# Shaping an antibody Fv against a HicB family antitoxin

This site asks a binder to cover aromatic and aliphatic side chains while also satisfying the hydroxyls, backbone groups and charges among them. It spans helix, strand and loop surfaces on the target, a bacterial HicB family antitoxin from a type II toxin-antitoxin system.

Target sequence: MKKVQVIIEKNDDGLWGRIPEYPSVFTYGKTMSEVESNAIIALQLYFEELPLEWNDIEIELLMDLEQFFKINDYINVTKLARRVGINTSLLRQYARGIKYPGVRQVAKIEAGLRDIGEELVKTQLLGRPVRI

Starting Fv: VH: EVQLLESGGGLVQPGGSLRLSCAASGFTISLKAFSWVRQAPGKGLEWVSAINVLTGVTYYADSVKGRFTISRDNSKNTLYLQMNSLRAEDTAVYYCARSLGQSLYTLDLWGRGTLVTVSS VL: QSVLTQPPSVSAAPGQKVTISCSGSSSDIERLVVSWYQQLPGTAPKLLIYDNNKRRSGIPDRFSGSKSGTSATLGITGLQTGDEADYYCGTLIESTRTAVFGGGTKLTVL

This is the structural model for those sequences.
């Protein structure tokens, strides 16, 4: 299993994926899933045309916080900061690229995002209120 | 056996149009990326345009943007360069080249080129 | 004007070593990643080196590439008269997502 990091950046037309380990390989997609699929294809072509050991490829999508909030622009930064327990002014500075979090702050933000995601996955909706 | 063959070059007047073809043989273009690179007589290489056939994304040098269009026909295993509003400075040998992987600047297979002359 | 700067010419005797430089001159080239091409007289270019220092299959090991900062170098040792050619570097300009070649270097083997 070959693990490859792909750095995501949003532009006007969609998502740009660059690969630090193989810097000549670039890809695009309209969605994160599309970038992942296209990156796998581009890397398979790159390895197939070279005398390199070829393995199954696992993509790890990475983005800095500025890109994260550009891509997920439906997320309120201040409300997210309160939910995950981070200073609201500080997370806004991270979102604007004015300051950069350390490893511990990144882990805290990721853990909060994971907890939110797990809660959303468990959610079941009613079409109308239940009445007694 | 694996090759690219350009065609469609010739003499054209300024303001005219010309379509270049690049036929691929020995491999399928459908997942690859390709570039057109030109070289004016006695001058260096100039990258012109690229297409990622898989994603459909196209790229152009500023000098040709709005005048040239790169395209492909997967059923004919062929790339094209439509050149409109031609100028004297477009006079060059035009090469078709295949990308290593899907790079814009790592070109591992080149055709022999086709000459385009833009003159009155 | 080329974003990549190469010397117009270099020369050396058979059996000697030569280096050809390729320098980025713009802040737009934050991660200079270079391919090198050989163009023999009257022929199409041929890929020698990609990703700064990786040799294309079938290229002799007397051709090598290296990079430091925004400058890349092609090294050729054991020069042969058949190495007399024009050499080009190429890279990506990330900010415009366009490719560019250097101006080329004519190698003369004397």
């Amino acid at each position: 299993m070959k693990k490859v990091q792909v750095i995501i950046e949003k532009n006007d037309d969609g998502l740009w994926g660059r690969i630090p380990e193989y810097p000549s390989v670039f890809t695009y997609g309209k969605t994160m899933s599309e970038v992942e699929s296209n990156a796998i294809i581009a890397l398979q072509l790159y390895f197939e045309e070279l005398p390199l050991e070829w393995n199954d490829i696992e993509i790890e999508l990475l983005m800095d916080l500025e890109q994260f909030f550009k891509i997920n622009d439906y997320i309120n930064v201040t409300k997210l900061a309160r939910r995950v327990g981070i200073n609201t002014s500080l997370l806004r500075q991270y979102a604007r690229g004015i300051k950069y979090p350390g490893v511990r702050q990144v882990a805290k933000i990721e853990a909060g995002l994971r907890d939110i995601g797990e809660e959303l996955v468990k959610t079941q909706l009613l079409g109308r209120p239940v009445r007694i | 056996e694996v090759q690219l063959l350009e065609s469609g070059g010739g003499l054209v007047q300024p303001g005219g149009s010309l379509r270049l073809s690049c036929a691929a043989s020995g491999f399928t273009i459908s997942l690859k990326a390709f570039s057109w690179v030109r070289q004016a007589p006695g001058k260096g290489l100039e990258w012109v345009s690229a297409i990622n056939v898989l994603t459909g994304v196209t790229y152009y040098a500023d000098s040709v943007k709005g005048r040239f269009t790169i395209s492909r026909d997967n059923s004919k295993n062929t790339l094209y360069l439509q050149m409109n509003s031609l100028r004297a400075e477009d006079t060059a040998v035009y090469y078709c080249a295949r990308s290593l992987g899907q790079s814009l600047y790592t070109l591992d297979l080149w055709g022999r080129g086709t000459l385009v002359t833009v003159s009155s | 004007q080329s974003v990549l700067t190469q010397p117009p010419s270099v020369s050396a005797a058979p059996g000697q070593k030569v280096t050809i430089s390729c320098s980025g001159s713009s802040s737009d080239i934050e991660r200079l990643v270079v391919s090198w091409y050989q163009q023999l007289p009257g022929t199409a270019p041929k890929l020698l080196i990609y990703d700064n220092n990786k040799r294309r299959s079938g290229i002799p090991d007397r051709f090598s590439g290296s990079k430091s900062g925004t400058s890349a170098t092609l090294g050729i040792t054991g020069l042969q008269t058949g190495d007399e050619a024009d050499y080009y570097c190429g890279t990506l300009i990330e900010s415009t997502r366009t490719a560019v070649f250097g101006g080329g270097t004519k190698l003369t083997v004397l």

All structures and binding outcomes here are computational estimates, and none has been measured. Binder residues are marked heavy or light, and unmarked residues belong to the target. Numbering runs sequentially along each chain rather than following an antibody scheme. Each step is made on, and compared with, the current lead.

## Heavy-chain loops beside the helix

Step 1, heavy T55L, is predicted to impair binding. The threonine in CDR-H2 only grazes Y28 and N38. The leucine variant cannot be placed reliably, so contacts do not explain the loss, and the starting design remains the current lead.

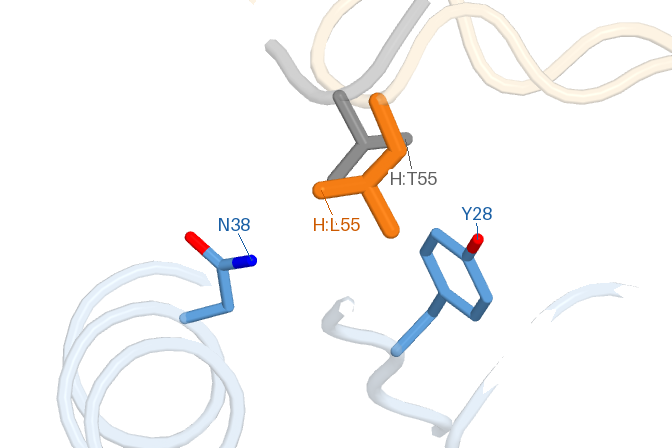
Heavy T55L beside Y28 and N38, with the old side chain gray, the new one orange and target residues blue. Dashes in these pictures mark polar contacts in a single prediction; the description keeps to bonds found in a majority of the models.

Step 2, heavy Q102H, is strongly favored by the calculation and becomes the current lead. In CDR-H3, glutamine lies against A42 and L45, whereas histidine keeps only A42. Elsewhere, E49 loses both its salt bridge to heavy K32 and its closeness to the like-charged heavy D108, and light Y50 leaves L50. Relief of that repulsion may contribute, since the histidine's own packing does not explain the gain.

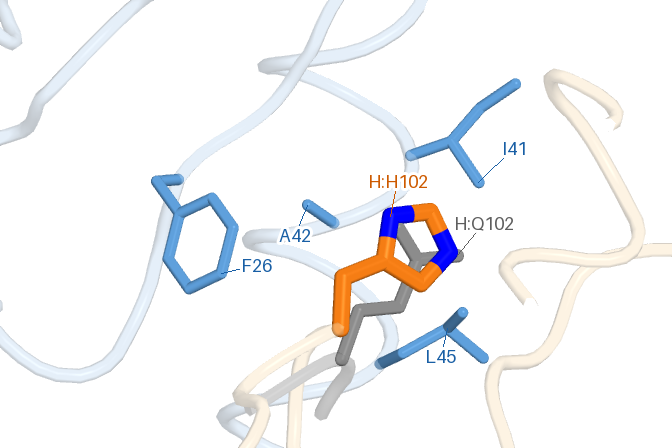
Heavy Q102H with F26, I41, A42 and L45.

## Light-chain contacts and the target loop

Step 3, light R97V, makes the design far less likely to bind, by the model, and is dropped. The CDR-L3 arginine forms a salt bridge with E9 and rests on W16. Valine retains only the W16 contact, and heavy L54 also leaves N38. The charge pair seems to help hold this version of the interface in place.

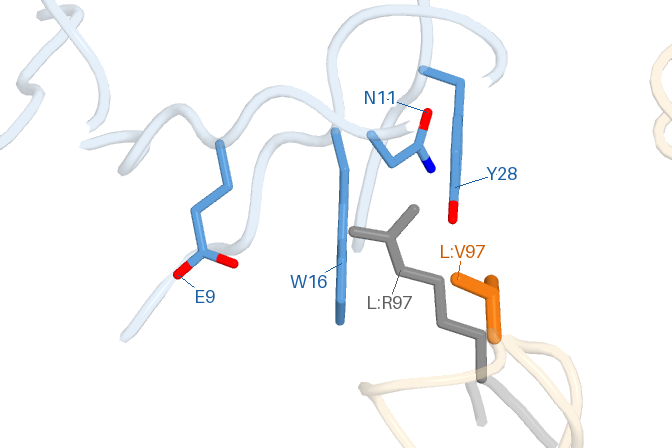
Light R97V with E9, N11, W16 and Y28.

Step 4 combines heavy T106V, light D51G and light R97S, and is predicted to be very harmful. In the current lead, light D51 sits against P23 and S24, hydrogen bonding to the S24 backbone and the hydroxyls of S24 and Y46. Glycine has no side chain to do this. Serine also gives up the charge that pairs with E9, while heavy T106 only skims S24 to begin with. Lost polar contacts are a plausible cause, but the variant has no dependable structure and no single mutation can be blamed.

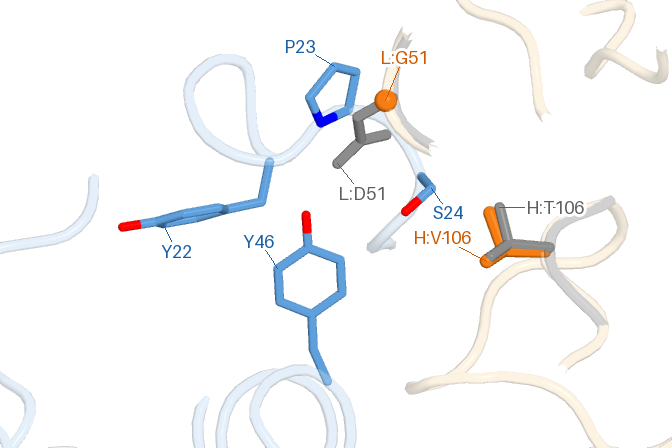
Light D51G and heavy T106V, laid onto the earlier design's pose, with Y22, P23, S24 and Y46.

The calculation strongly disfavors step 5, which joins heavy L54P, heavy S103T and light V33A. All three original residues touch the target: heavy L54 meets N38 and I41, heavy S103 hydrogen bonds to the S24 backbone, and light V33 covers P23. Proline could distort CDR-H2, threonine could crowd the hydrogen bond, and alanine offers less surface. Without a reliable pose, these remain guesses. Neither this set nor the previous one is kept.

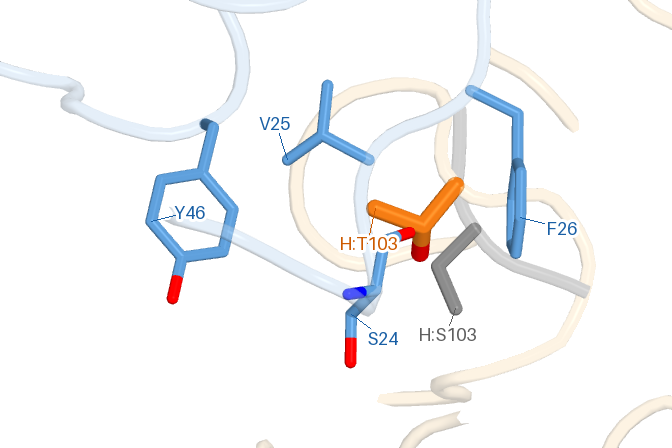
Heavy S103T with S24, V25, F26 and Y46.

## The helix face and its neighboring strand

Step 6, heavy K32Y, is predicted to improve binding and is carried forward. Both side chains lie against L45 from CDR-H1. The lysine has had no salt bridge to E49 since step 2, and an aromatic ring probably suits a leucine neighbor better than an unpaired charge does.

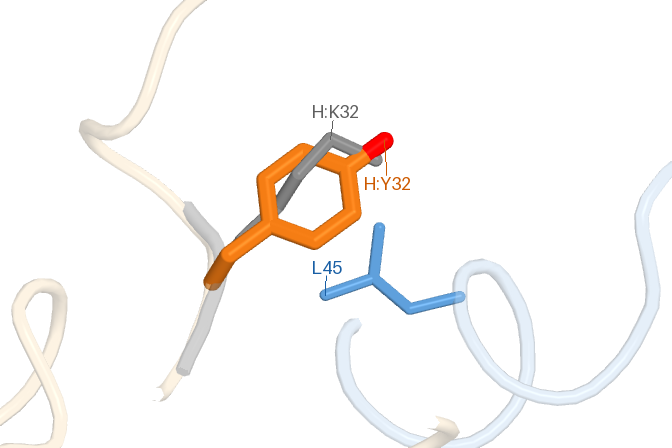
Heavy K32Y beside L45.

In step 7, heavy L54F is disfavored by the calculation, so leucine stays. Phenylalanine touches the same residues, N38 and I41. The larger ring finds no new partner, but the contacts give no clear reason for the decline.

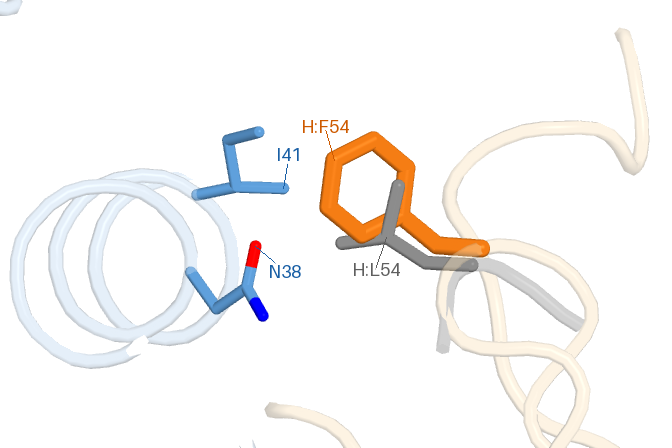
Heavy L54F with N38 and I41.

Step 8 brings together heavy L54F, heavy V57I and heavy H102W, a set that is predicted to be harmful and is discarded. Tryptophan reaches beyond A42 to N38, I41 and L45. Heavy F54 keeps I41 but loses N38, and heavy I57 stays on Y28. Around S24, heavy S103 loses its hydrogen bond and heavy Y105 its packing, although heavy T106 gains a hydrogen bond. Wider coverage of the helix is evidently not enough in this combination.

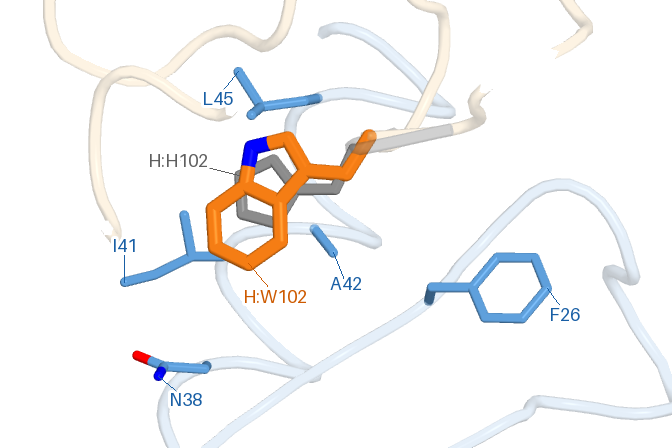
Heavy H102W with F26, N38, I41, A42 and L45.

With heavy A33Q, heavy H102W and heavy L104P, step 9 is more likely to bind, by the model, and becomes the current lead. Where histidine touches only A42, tryptophan spans strand and helix, meeting F26, T27, N38 and A42. Heavy P104 settles on F26, whereas the leucine has no steady partner. Heavy position 33 makes no lasting target contact in either form.

The main chain takes part as well: heavy G101 and heavy S103 form backbone-to-backbone hydrogen bonds with F26 and S24, respectively, while heavy L54 draws back from I41. Proline restricts backbone rotation and may hold CDR-H3 in a shape that pairs with the strand, though its effect is not isolated.

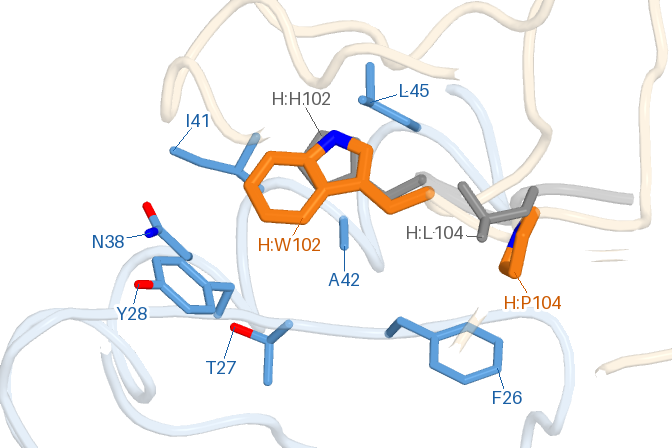
Heavy H102W and heavy L104P with F26, T27, Y28, N38, I41, A42 and L45.

## Around the aromatic strand residues

Step 10, comprising heavy L54F, heavy T55V and heavy Y105F, leaves predicted binding about the same and is not adopted. Heavy F54 reaches I41, which the leucine now only brushes, and heavy W102 adds Y28 and I41 as heavy L31 leaves I41. Heavy V55 and heavy F105 preserve the contacts with Y28 and F26, which suggests that neither lost hydroxyl is essential.

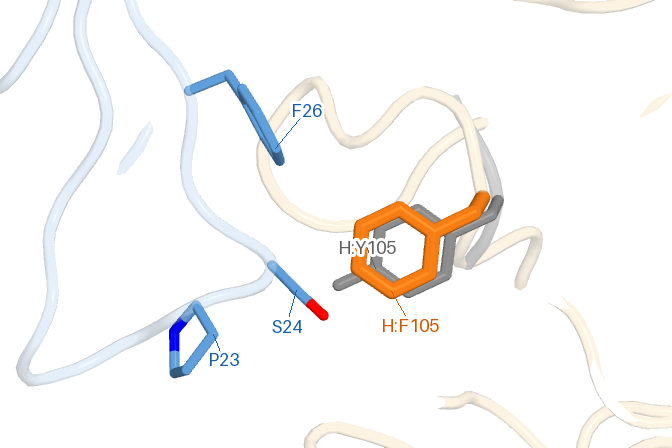
Heavy Y105F with P23, S24 and F26.

Heavy Y59F, in step 11, is predicted to be harmless but no help, and the current lead stands. Tyrosine lies at the edge of W16, while phenylalanine rests on Y28. Heavy W102 also gains Y28 as heavy V57 loses it, so the change may simply trade one contact for another.

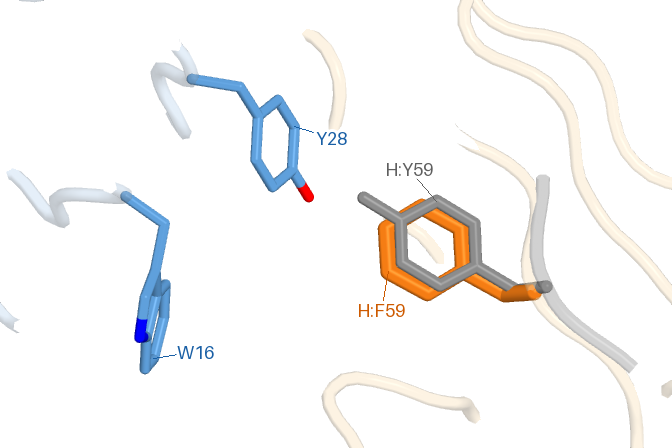
Heavy Y59F with W16 and Y28.

Step 12 tests heavy T55V alone, and the calculation is essentially indifferent. The similarly shaped side chains both lie on Y28, suggesting that shape matters more here than the hydroxyl. Heavy W102 again picks up Y28, and heavy L31 loses I41. Threonine stays.

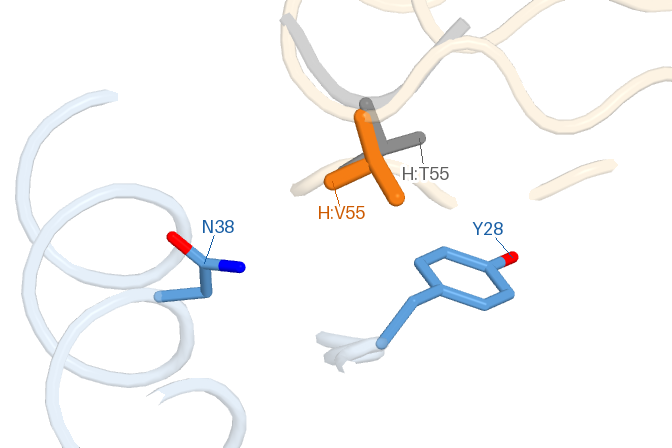
Heavy T55V with Y28 and N38.

Step 13 repeats light R97V, with little predicted effect on binding, and the current lead is unchanged. Valine gives up the E9 salt bridge, keeps W16 and adds F26. The same mutation is very costly in step 3, so the remodelled CDR-H3 may now anchor the Fv well enough to spare the charge pair.

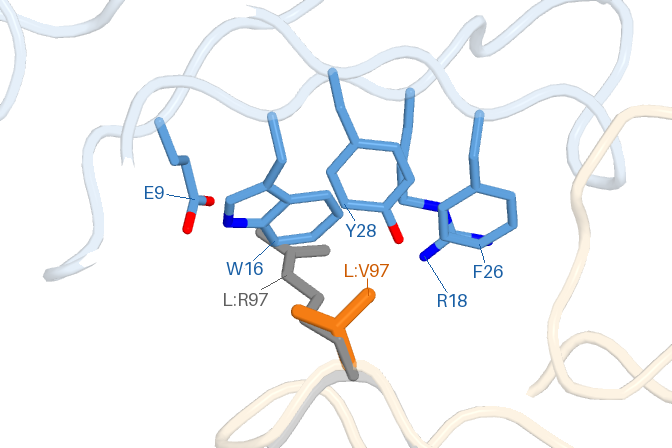
Light R97V with E9, W16, R18, F26 and Y28.

Step 14 introduces heavy T55Q, light V33Y and light R97M, which together are predicted to impair binding and are not kept. Glutamine stays on Y28 and adds a hydrogen bond to its backbone, tyrosine stays on P23, and methionine exchanges E9 for F26 while retaining W16. Meanwhile heavy V57 leaves Y28, and light K54 loses its hydrogen bond to Y46. The bulkier residues at heavy 55 and light 33 may displace their neighbors, but the effects cannot be separated.

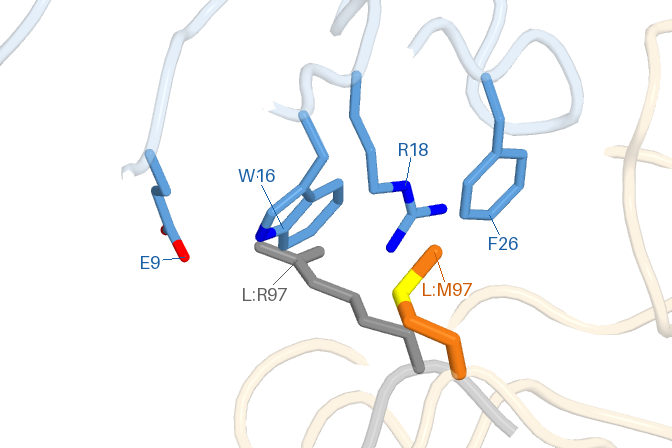
Light R97M with E9, W16, R18 and F26.

Step 15 unites heavy L54F, heavy Y59F and light R97V, is predicted to be helpful, and becomes the current lead. Marginal contacts give way to packing of heavy F54 on I41 and heavy F59 on Y28, while light V97 keeps W16 without the salt bridge. Heavy W102 adds Y28 and I41, which heavy V57 and heavy L31 respectively vacate, and its backbone hydrogen bonds to Y28. None of these mutations helps when tried alone, although heavy L54F is tried singly only on an earlier lead. They may cooperate by seating the tryptophan more fully.

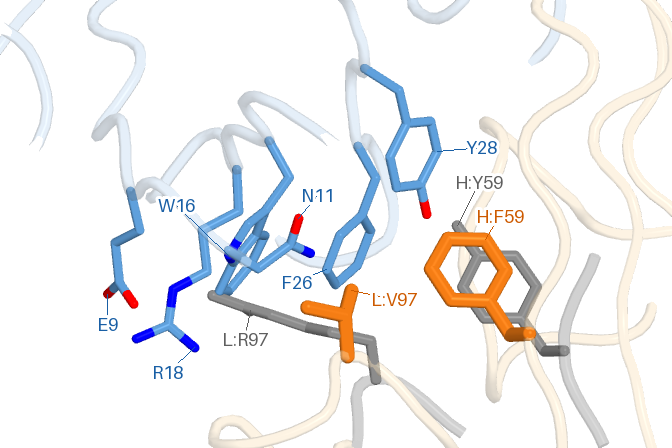
Light R97V and heavy Y59F with E9, N11, W16, R18, F26 and Y28.

## The whole interface

The step 15 design is the best overall. Its interface is confidently modelled, and it is predicted to bind far better than the start. It carries heavy K32Y, A33Q, L54F, Y59F, Q102W and L104P, along with light R97V.

Final Fv: VH: EVQLLESGGGLVQPGGSLRLSCAASGFTISLYQFSWVRQAPGKGLEWVSAINVFTGVTFYADSVKGRFTISRDNSKNTLYLQMNSLRAEDTAVYYCARSLGWSPYTLDLWGRGTLVTVSS VL: QSVLTQPPSVSAAPGQKVTISCSGSSSDIERLVVSWYQQLPGTAPKLLIYDNNKRRSGIPDRFSGSKSGTSATLGITGLQTGDEADYYCGTLIESTVTAVFGGGTKLTVL

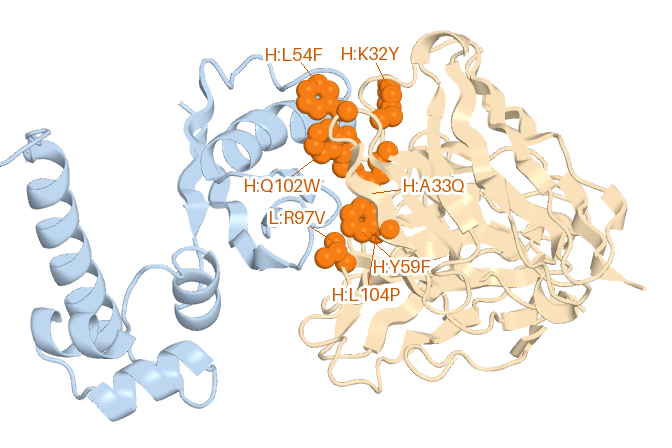
The final complex, with the target pale blue, the binder pale orange and side chains that differ from the start as orange spheres.

The predictions favor a CDR-H3 whose backbone pairs with S24 and F26, with tryptophan at heavy 102 bridging strand and helix, accompanied by proline at heavy 104. Around it, they favor an aromatic ring at heavy 32 against L45 and, as a set, phenylalanines at heavy 54 and 59 with valine at light 97, covering I41, Y28 and W16. The polar patch at S24 and Y46 appears best served by keeping light D51, light K54, heavy S103 and heavy T106.

They argue against leucine at heavy 55, where a small branched residue suffices. Less certainly, since these changes come only in combinations, they discourage removing light D51 or resizing light V33. They also disfavor enlarging heavy 54 or giving up the E9 salt bridge before CDR-H3 is paired with the strand.